Changes to a nanobody against CutA

The target was the divalent-cation tolerance protein CutA from Candidatus Buchananbacteria: MLVVINVTCRNRKEATVIARALLKKKLVACVNLAPVDSVYWWENKLVTSRETALACKTVARNVHAAMKLIEQLHSYGVPVITVEKVIANKKALDWAANVTNH

The starting nanobody, numbered sequentially along its chain, was: QVQLVESGGGSAQPGGSLRLSCAVSGSISGIYRVGWFRQAPGKQRELVARINSINGTINYADSVKGRFTISRDNGWNTVYLQSNSLKPEDSAVYYCNVLKYNEETGIISDYWGQGTQVTVSS

Predicted complex (target, then binder):
């Protein structure tokens, strides 16, 4: 089963560090980085900030270790990390399973 | 490979101030995060304050926000904790912490000092 791990980071530099760390430990098969404008509640005010979103494709067996590494390196006190189970074409699933840890 | 030595602890009256220092020696390359933790008798060690080196983000425990300030010198050789408006509840052993991350190897290394006692009279 292919999964997508999503997290937003303060900036591209942080996102790149986390993406490269995940890939070097073979916890994910690829990471997409995208600039986003985030709108959220902060200290009872509605704020906007620019963040960098990570979408990390991997297989279910690597999710726990990947989330743990993200939490270790993330600059936020409480980063929001979500996981989506996805239907993928067979060759993409096989590739993701082959290039990541067992 | 990194040694951490805390100083500046001691006794204070309620409302007083102390400035804690942590001397960081050895290899400073790869410092990813520095911080202060504390442990009171019978309690678990808790985060007080930390600085992320990548983007300068600072986090404080809710119990110290507005009273404590973490800082460091430009070379990451010294980490400070300015502790103002001290309360008896702040009494604990304070530990300096450094986390290193080697981007080439992926190794994360965690270093701790031996601690300095802070005692605020009741």
């Amino acid at each position: 089963m292919l999964v997508v791990i999503n997290v937003t980071c303060r900036n591209r530099k942080e996102a790149t560090v986390i993406a490269r760390a995940l890939l070097k430990k073979k916890l994910v098969a690829c990471v997409n980085l995208a600039p986003v404008d985030s709108v959220y509640w902060w200290e009872n005010k509605l704020v906007t900030s620019r963040e960098t979103a990570l979408a990390c494709k991997t297989v279910a067996r690597n999710v726990h270790a990947a989330m743990k590494l993200i939490e270790q390196l993330h600059s936020y006190g409480v980063p929001v990390i979500t996981v989506e189970k996805v239907i993928a074409n067979k060759k993409a699933l096989d590739w993701a399973a082959n290039v990541t840890n067992h | 490979q990194v040694q951490l030595v805390e100083s500046g602890g001691g006794s204070a009256q309620p409302g007083g101030s102390l400035r804690l220092s942590c001397a960081v020696s050895g290899s400073i390359s790869g410092i990813y995060r520095v911080g202060w933790f504390r442990q009171a008798p019978g309690k678990q060690r808790e985060l007080v304050a930390r600085i992320n080196s990548i983007n300068g983000t600072i986090n404080y425990a809710d119990s110290v926000k507005g009273r404590f300030t973490i800082s460091r010198d430009n070379g990451w050789n010294t980490v400070y904790l300015q502790s103002n408006s001290l309360k008896p509840e702040d009494s604990a052993v304070y530990y300096c912490n450094v986390l290193k991350y080697n981007e080439e190897t992926g190794i994360i290394s965690d270093y701790w000092g031996q601690g300095t006692q802070v005692t605020v009279s009741s």

Every structure and every effect on binding described here came from computation, not from experiment.

The first trial changed the binder's Tyr101 to Lys, which was predicted to be severely damaging. In the starting design, this CDR3 tyrosine lay against Val17, Ala21 and Leu73, a nonpolar patch on the target's helices. With lysine, the complex could not be modelled reliably. A flexible, charged chain was probably a poor substitute for a broad ring there, and the starting design remained the incumbent.

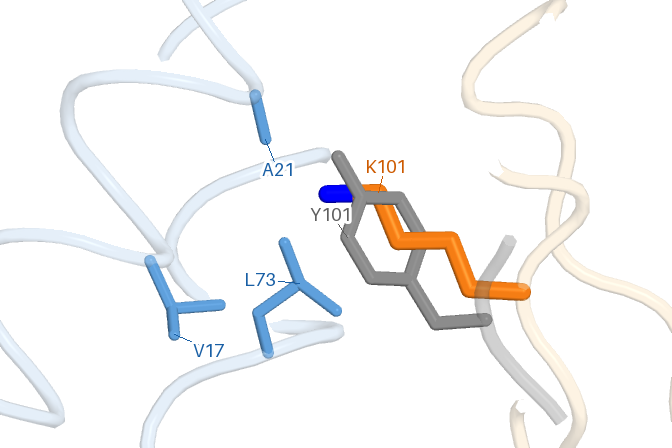
Tyr101 to Lys is overlaid on the earlier pose, with the old side chain gray, the new one orange and the target's Val17, Ala21 and Leu73 blue. Each close-up shows one of several predicted models, with close polar atoms joined by dashes; the discussion ignores those that don't recur across predictions.

The second trial combined Arg50 to Gln in CDR2 with Gly106 to Arg in CDR3, and this too was predicted to be very damaging. Arg50 had hydrogen-bonded to the backbone of the target's Tyr76, while the backbone of Gly106 had bonded to its Lys25. No dependable binding arrangement emerged. Glutamine's shorter reach or a positive charge beside the target's lysines could have been responsible.

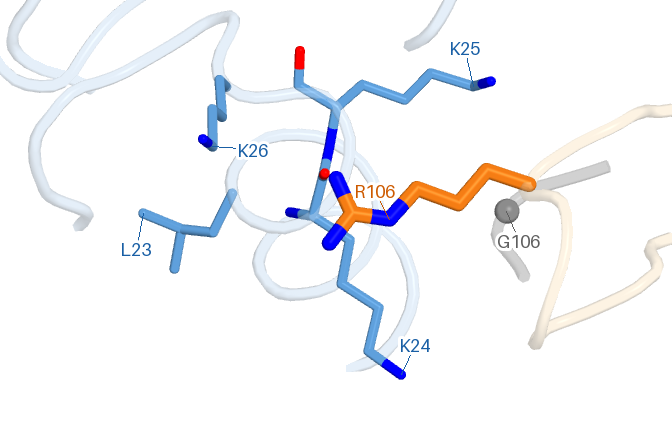
Gly106 to Arg is overlaid on the earlier pose near the target's Lys24, Lys25 and Lys26.

Next came Ile108 to Ala in CDR3, predicted to be damaging. Isoleucine had rested against the target's Gln72 and Leu73, whereas alanine only grazed Gln72. A lone methyl group was apparently too small to cover this end of the helix.

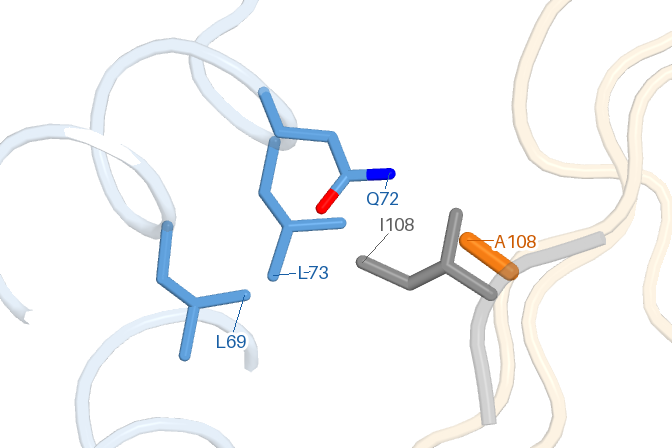
Ile108 to Ala is shown with the target's Leu69, Gln72 and Leu73.

Changing Asn55 to Gly in CDR2 was also predicted to be damaging. Asparagine had touched the target's Arg10 and hydrogen-bonded to Glu14 and Ser75, but glycine made no lasting contact. The binder's Arg33 and Arg50 gained bonds to the backbone of His74 and Ser75, respectively, which seemingly did not make up for the missing side chain.

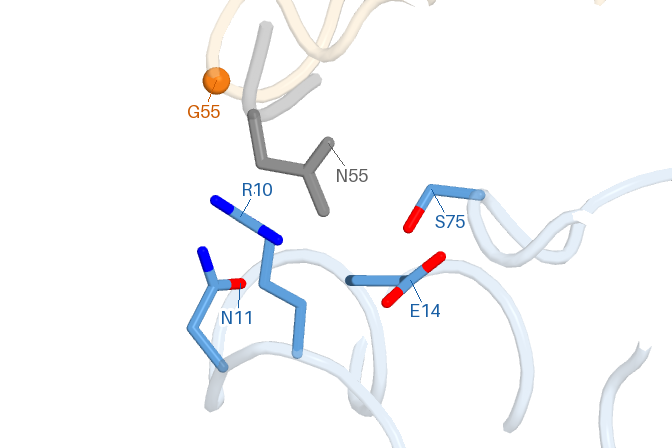
Asn55 to Gly is shown among the target's Arg10, Asn11, Glu14 and Ser75.

In CDR1, Tyr32 to Arg was predicted to be highly damaging. The tyrosine had done double duty, covering the target's Val17 and Leu73 and hydrogen-bonding to the Leu73 backbone. The variant's placement on the target was uncertain. Arginine can donate hydrogen bonds, but its charge probably suited this greasy surface badly.

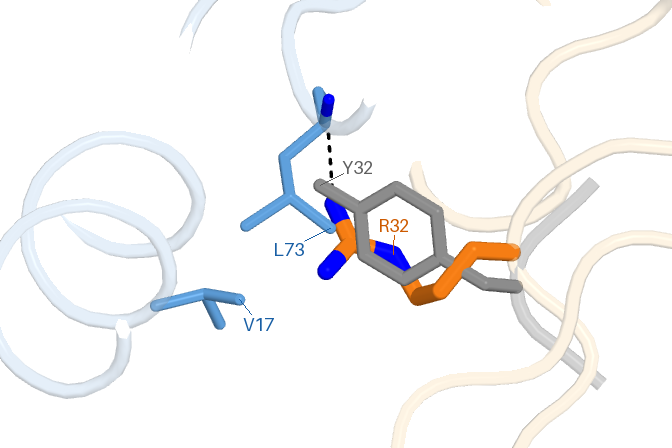
Tyr32 to Arg is shown beside the target's Val17 and Leu73.

Its neighbour followed, with Arg33 to Asp, and the prediction was again severe damage. Arginine had bonded to the backbone of the target's Gln72, and without it no trustworthy complex was found. Backbone carbonyls near the end of a helix welcome hydrogen-bond donors, so a short, negative side chain with nothing to donate was a plausible mismatch.

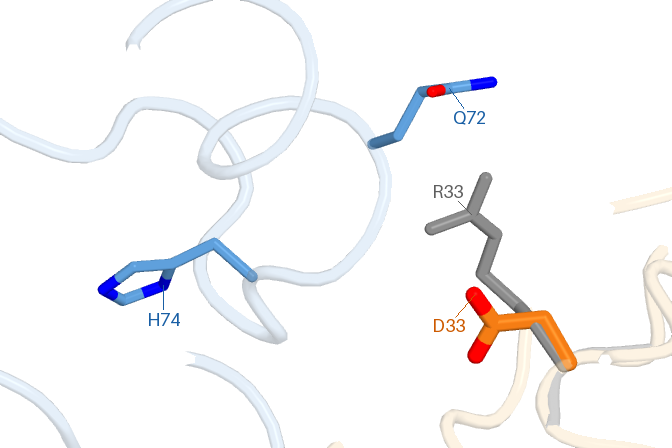
Arg33 to Asp is overlaid on the earlier pose by the target's Gln72 and His74.

The seventh trial paired Glu103 to Pro with Glu104 to Ile in CDR3, a combination predicted to be strongly damaging. Both glutamates had used their backbones to hydrogen-bond to the target's Lys24. The variant could not be positioned with any certainty. Proline may have distorted the loop, or the loss of negative charge near a lysine may have mattered, but neither change was tested alone.

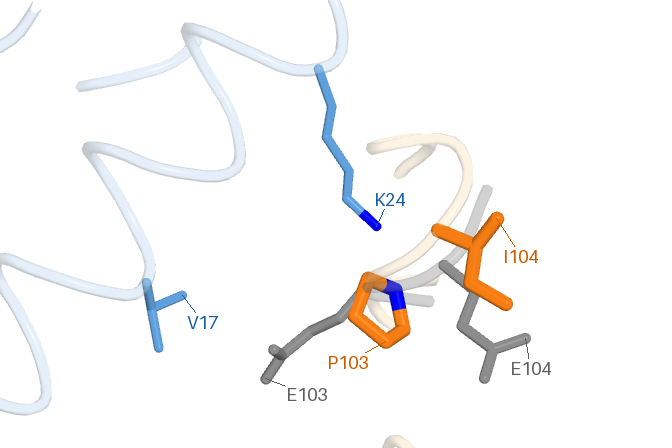
Glu103 to Pro and Glu104 to Ile are overlaid on the earlier pose near the target's Val17 and Lys24.

Tyr32 to Asn was predicted to be damaging, though less so than arginine at that position. Asparagine merely brushed the target's Leu73, giving up both the contact with Val17 and the backbone hydrogen bond. Together, the two variants suggested that this site needed the ring's size and nonpolar face, beyond a simple ability to form hydrogen bonds.

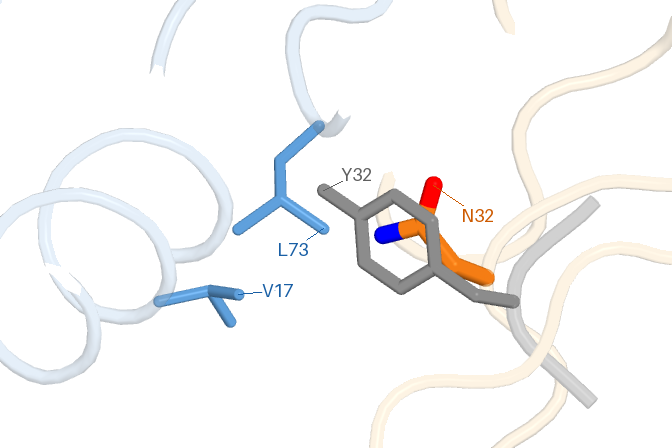
Tyr32 to Asn is shown beside the target's Val17 and Leu73.

The ninth trial changed Asn55 to Thr and was predicted to be advantageous. Threonine gave up the hydrogen bond to the target's Glu14 but kept the one to Ser75, and nestled against Arg10, Glu14 and Ser75. Elsewhere, the binder's Tyr101 lost touch with Leu73. A compact, branched side chain with a hydroxyl seemed to fill the site better than asparagine while supplying the contacts that glycine lacked. This design became the incumbent.

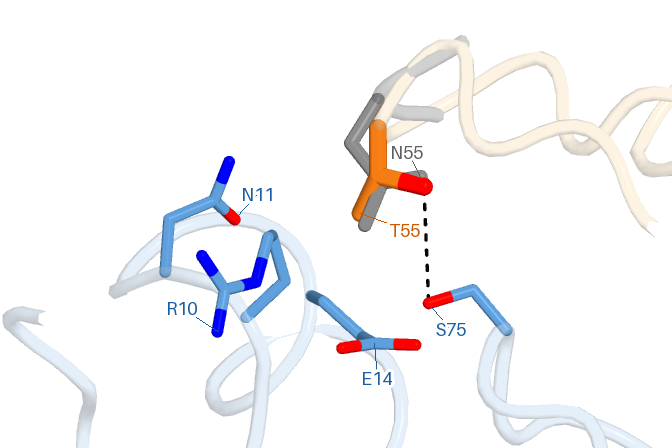
Asn55 to Thr is shown among the target's Arg10, Asn11, Glu14 and Ser75.

On that background, Arg33 to Lys together with Thr57 to Trp was predicted to be advantageous. Lysine kept the bond to the backbone of the target's Gln72 and added one to that of His74. In CDR2, Thr57 had touched only Ser75, whereas tryptophan spread across Arg10, Ser75 and Tyr76. The binder's Tyr101 regained Leu73, although Arg50 lost its bond to Tyr76. Either the extra backbone bond or the broad ring could have supplied the gain, and both changes entered the incumbent.

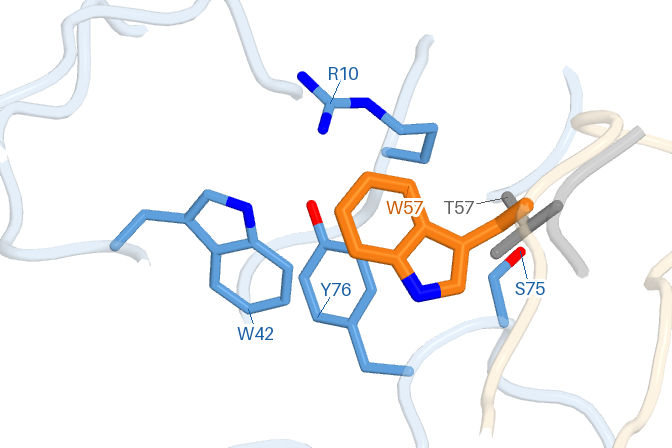
Thr57 to Trp is shown with the target's Arg10, Trp42, Ser75 and Tyr76.

Asn52 to Phe, also in CDR2, was then predicted to be very damaging. In the incumbent, asparagine sat against the target's Ser75 and hydrogen-bonded to it. Phenylalanine left the binding geometry unresolved, most likely because its ring was too bulky for this polar spot.

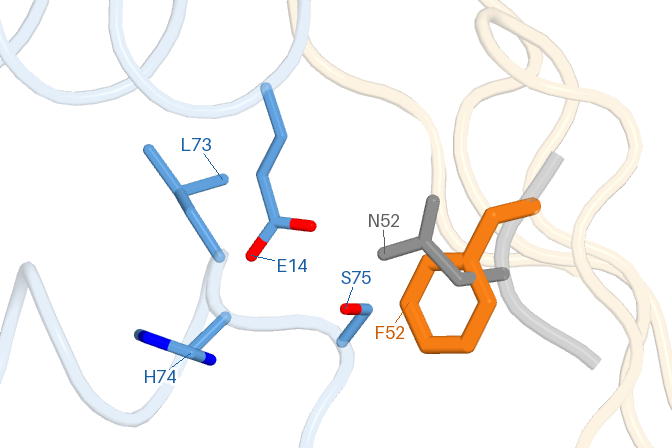
Asn52 to Phe is shown with the target's Glu14, Leu73, His74 and Ser75.

The twelfth trial joined Thr55 to Ile with Gly106 to Asn, and was predicted to be severely damaging. Isoleucine touched the same target residues as threonine but had no hydroxyl for Ser75. Asn106 traded glycine's backbone bond to Lys25 for simple contact with it and a bond to the Ala21 backbone. The binder's Ile54 lost Glu14 while gaining a backbone bond to Lys13. The missing hydroxyl was a reasonable suspect, though the pairing left the cause open.

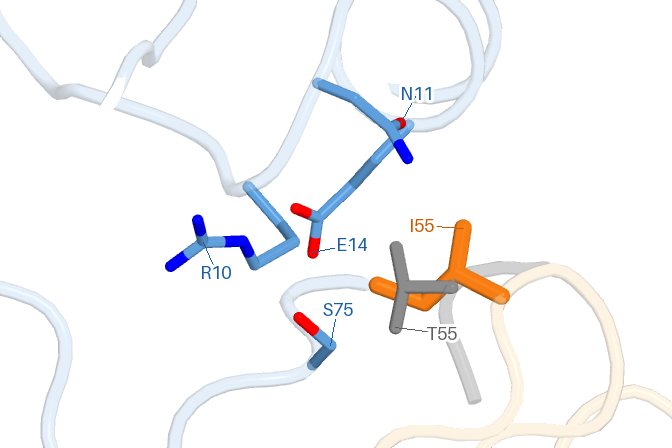
Thr55 to Ile is shown among the target's Arg10, Asn11, Glu14 and Ser75.

For Lys33 to Leu, the predicted effect was heavily damaging. Leucine could not bond to the backbone of the target's Gln72 or His74, and scarcely reached Gln72. CDR3 also rearranged its contacts: Leu99 met Gln72, Tyr101 exchanged Leu73 for a bond to the Ala21 backbone, and the bond to Lys24 passed from Glu103 to Glu104. Taken with the aspartate result, this pointed to a need for a long, positive donor at position 33.

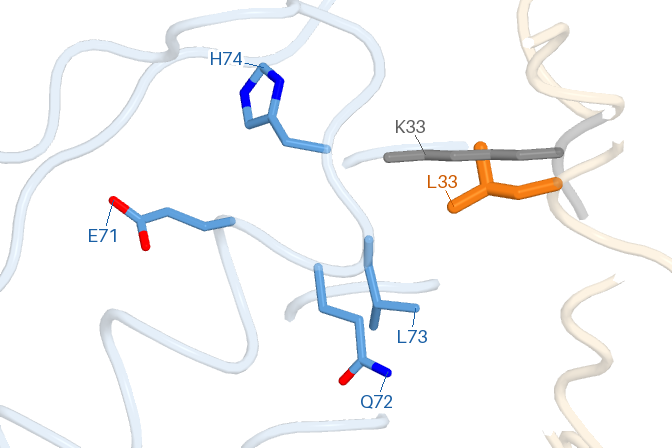
Lys33 to Leu is shown along the target's Glu71, Gln72, Leu73 and His74.

Two CDR2 changes, Ile54 to Asn and Asn59 to His, were together predicted to be highly damaging. Isoleucine had leaned on the target's Lys13 and Glu14, whose side chains have nonpolar stems, but asparagine retained only Lys13. In the incumbent, Asn59 bonded to the backbone of Ser75 and Gly77, whereas histidine simply touched Gly77. Either loss might have outweighed a new contact between the binder's Lys33 and Leu73.

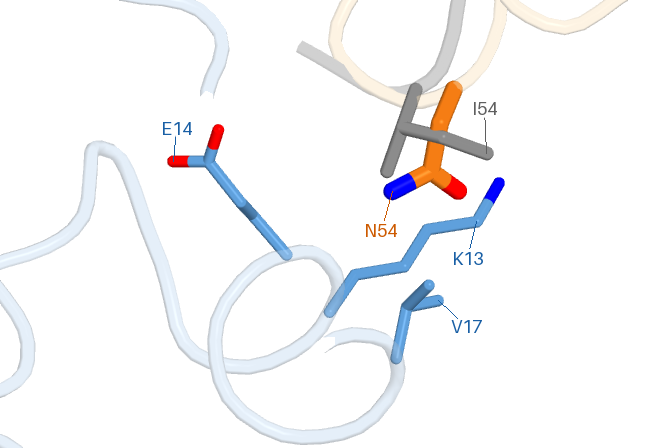
Ile54 to Asn is shown beside the target's Lys13, Glu14 and Val17.

Asn59 to Tyr with Gly106 to Asp was likewise predicted to be very damaging. Aspartate kept the backbone bond to the target's Lys25 and added close contact and a salt bridge with it, while the binder's Lys33 again reached Leu73. However, Tyr59 touched Gly77 without asparagine's backbone bonds, and Thr55 lost its bond to Ser75. The attractive charge pair did not rescue the design, perhaps because the bonds around Ser75 mattered more.

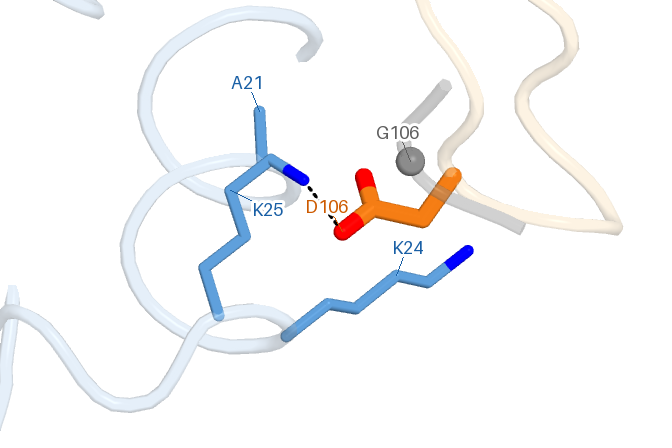
Gly106 to Asp is shown near the target's Ala21, Lys24 and Lys25.

The sixteenth trial, Tyr101 to Glu plus Gly106 to Leu, was predicted to be severely damaging. The incumbent's ring had covered the target's Val17 and Leu73, and its glycine had bonded to Lys25. The variant yielded no credible complex. As with lysine earlier, a charge at position 101 probably clashed with the nonpolar patch, although leucine may have contributed.

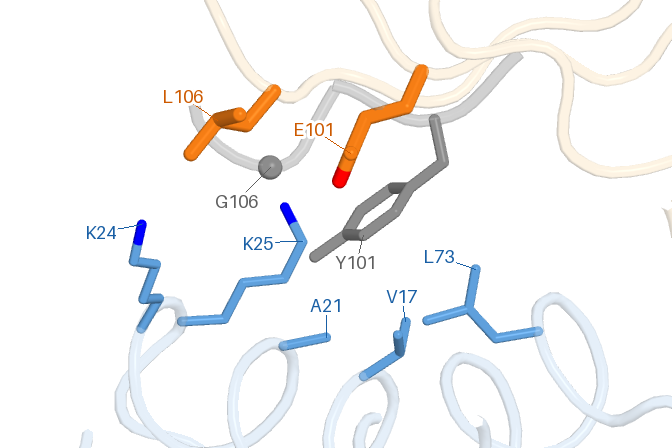
Tyr101 to Glu and Gly106 to Leu are overlaid on the earlier pose with the target's Val17, Ala21, Lys24, Lys25 and Leu73.

Then came Asn52 to Ser with Leu99 to Phe, which was predicted to be advantageous. Serine stayed against the target's Ser75, though without asparagine's hydrogen bond. In CDR3, Leu99 had hardly reached Gln72, but phenylalanine lay against both Gln72 and Leu73, and the binder's Glu103 gained contact with Val17. Fuller coverage of the helix was an appealing explanation, but the smaller residue at 52 may also have helped. Both changes passed into the incumbent.

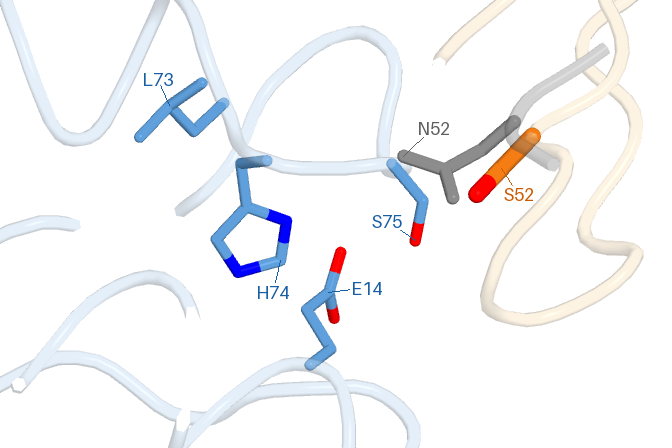
Asn52 to Ser is shown with the target's Glu14, Leu73, His74 and Ser75.

Returning Phe99 to Leu while changing Gly106 to Lys was predicted to be strongly damaging. Leucine held no consistent contact where the ring had met the target's Gln72 and Leu73, and the binder's Glu103 lost Val17. Gly106 had by now only skimmed Lys25, whereas lysine pressed against Lys24 and Lys25, bringing like charges together. The binder's framework Lys65 gained a salt bridge with Glu43. Lost coverage, repulsion or both could explain the result, and the incumbent stood.

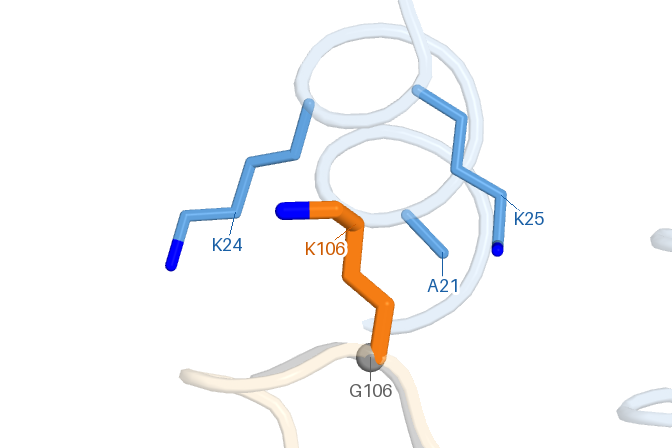
Gly106 to Lys is shown near the target's Ala21, Lys24 and Lys25.

The best design overall therefore carried Arg33 to Lys, Asn52 to Ser, Asn55 to Thr, Thr57 to Trp and Leu99 to Phe. Its interface was modelled with confidence, and it was predicted to bind far better than the starting design.

Its sequence was: QVQLVESGGGSAQPGGSLRLSCAVSGSISGIYKVGWFRQAPGKQRELVARISSITGWINYADSVKGRFTISRDNGWNTVYLQSNSLKPEDSAVYYCNVFKYNEETGIISDYWGQGTQVTVSS

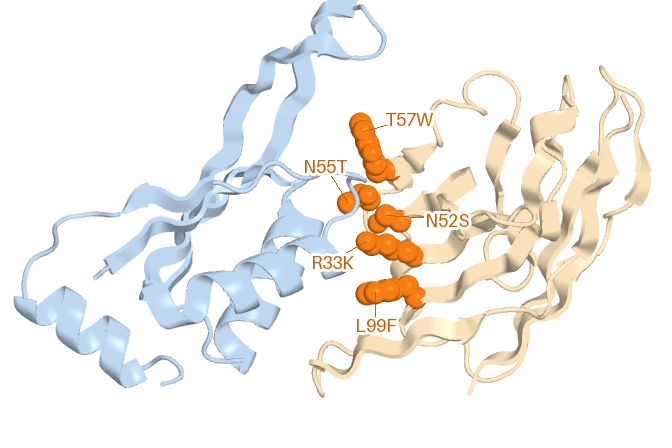
The final complex shows the target in pale blue and the binder in pale orange, with side chains that differ from the start as orange spheres.

For this target, the predictions favored broad, largely nonpolar side chains over Val17, Gln72 and Leu73. The binder's Tyr32 and Tyr101 covered Val17 and Leu73, with Phe99 and Ile108 alongside at Gln72. Shrinking these residues, or putting a charge at 32 or 101, was something to avoid. Beside them, position 33 called for a long, positive donor to the backbone of the target's Gln72 and His74.

Around the target's Ser75, the predictions favored compact polar residues in the binder: threonine at 55, serine or asparagine at 52, and asparagine at 59, with no rings at the latter two. Bulk had a place at 57, where tryptophan finally spanned the target's Arg10, Trp42, Ser75 and Tyr76, while Ile54 rested on Lys13 and Glu14. Only threonine's benefit was demonstrated by a single change, and the evidence for positions 54, 57, 59 and 99 came from pairs.

Near the target's Lys24 and Lys25, the predictions favored leaving the binder's Glu103, Glu104 and Gly106 in place, although none was ever changed alone. Even new salt bridges did not save designs that gave up their coverage of Leu73 or their hydrogen bonds around Ser75.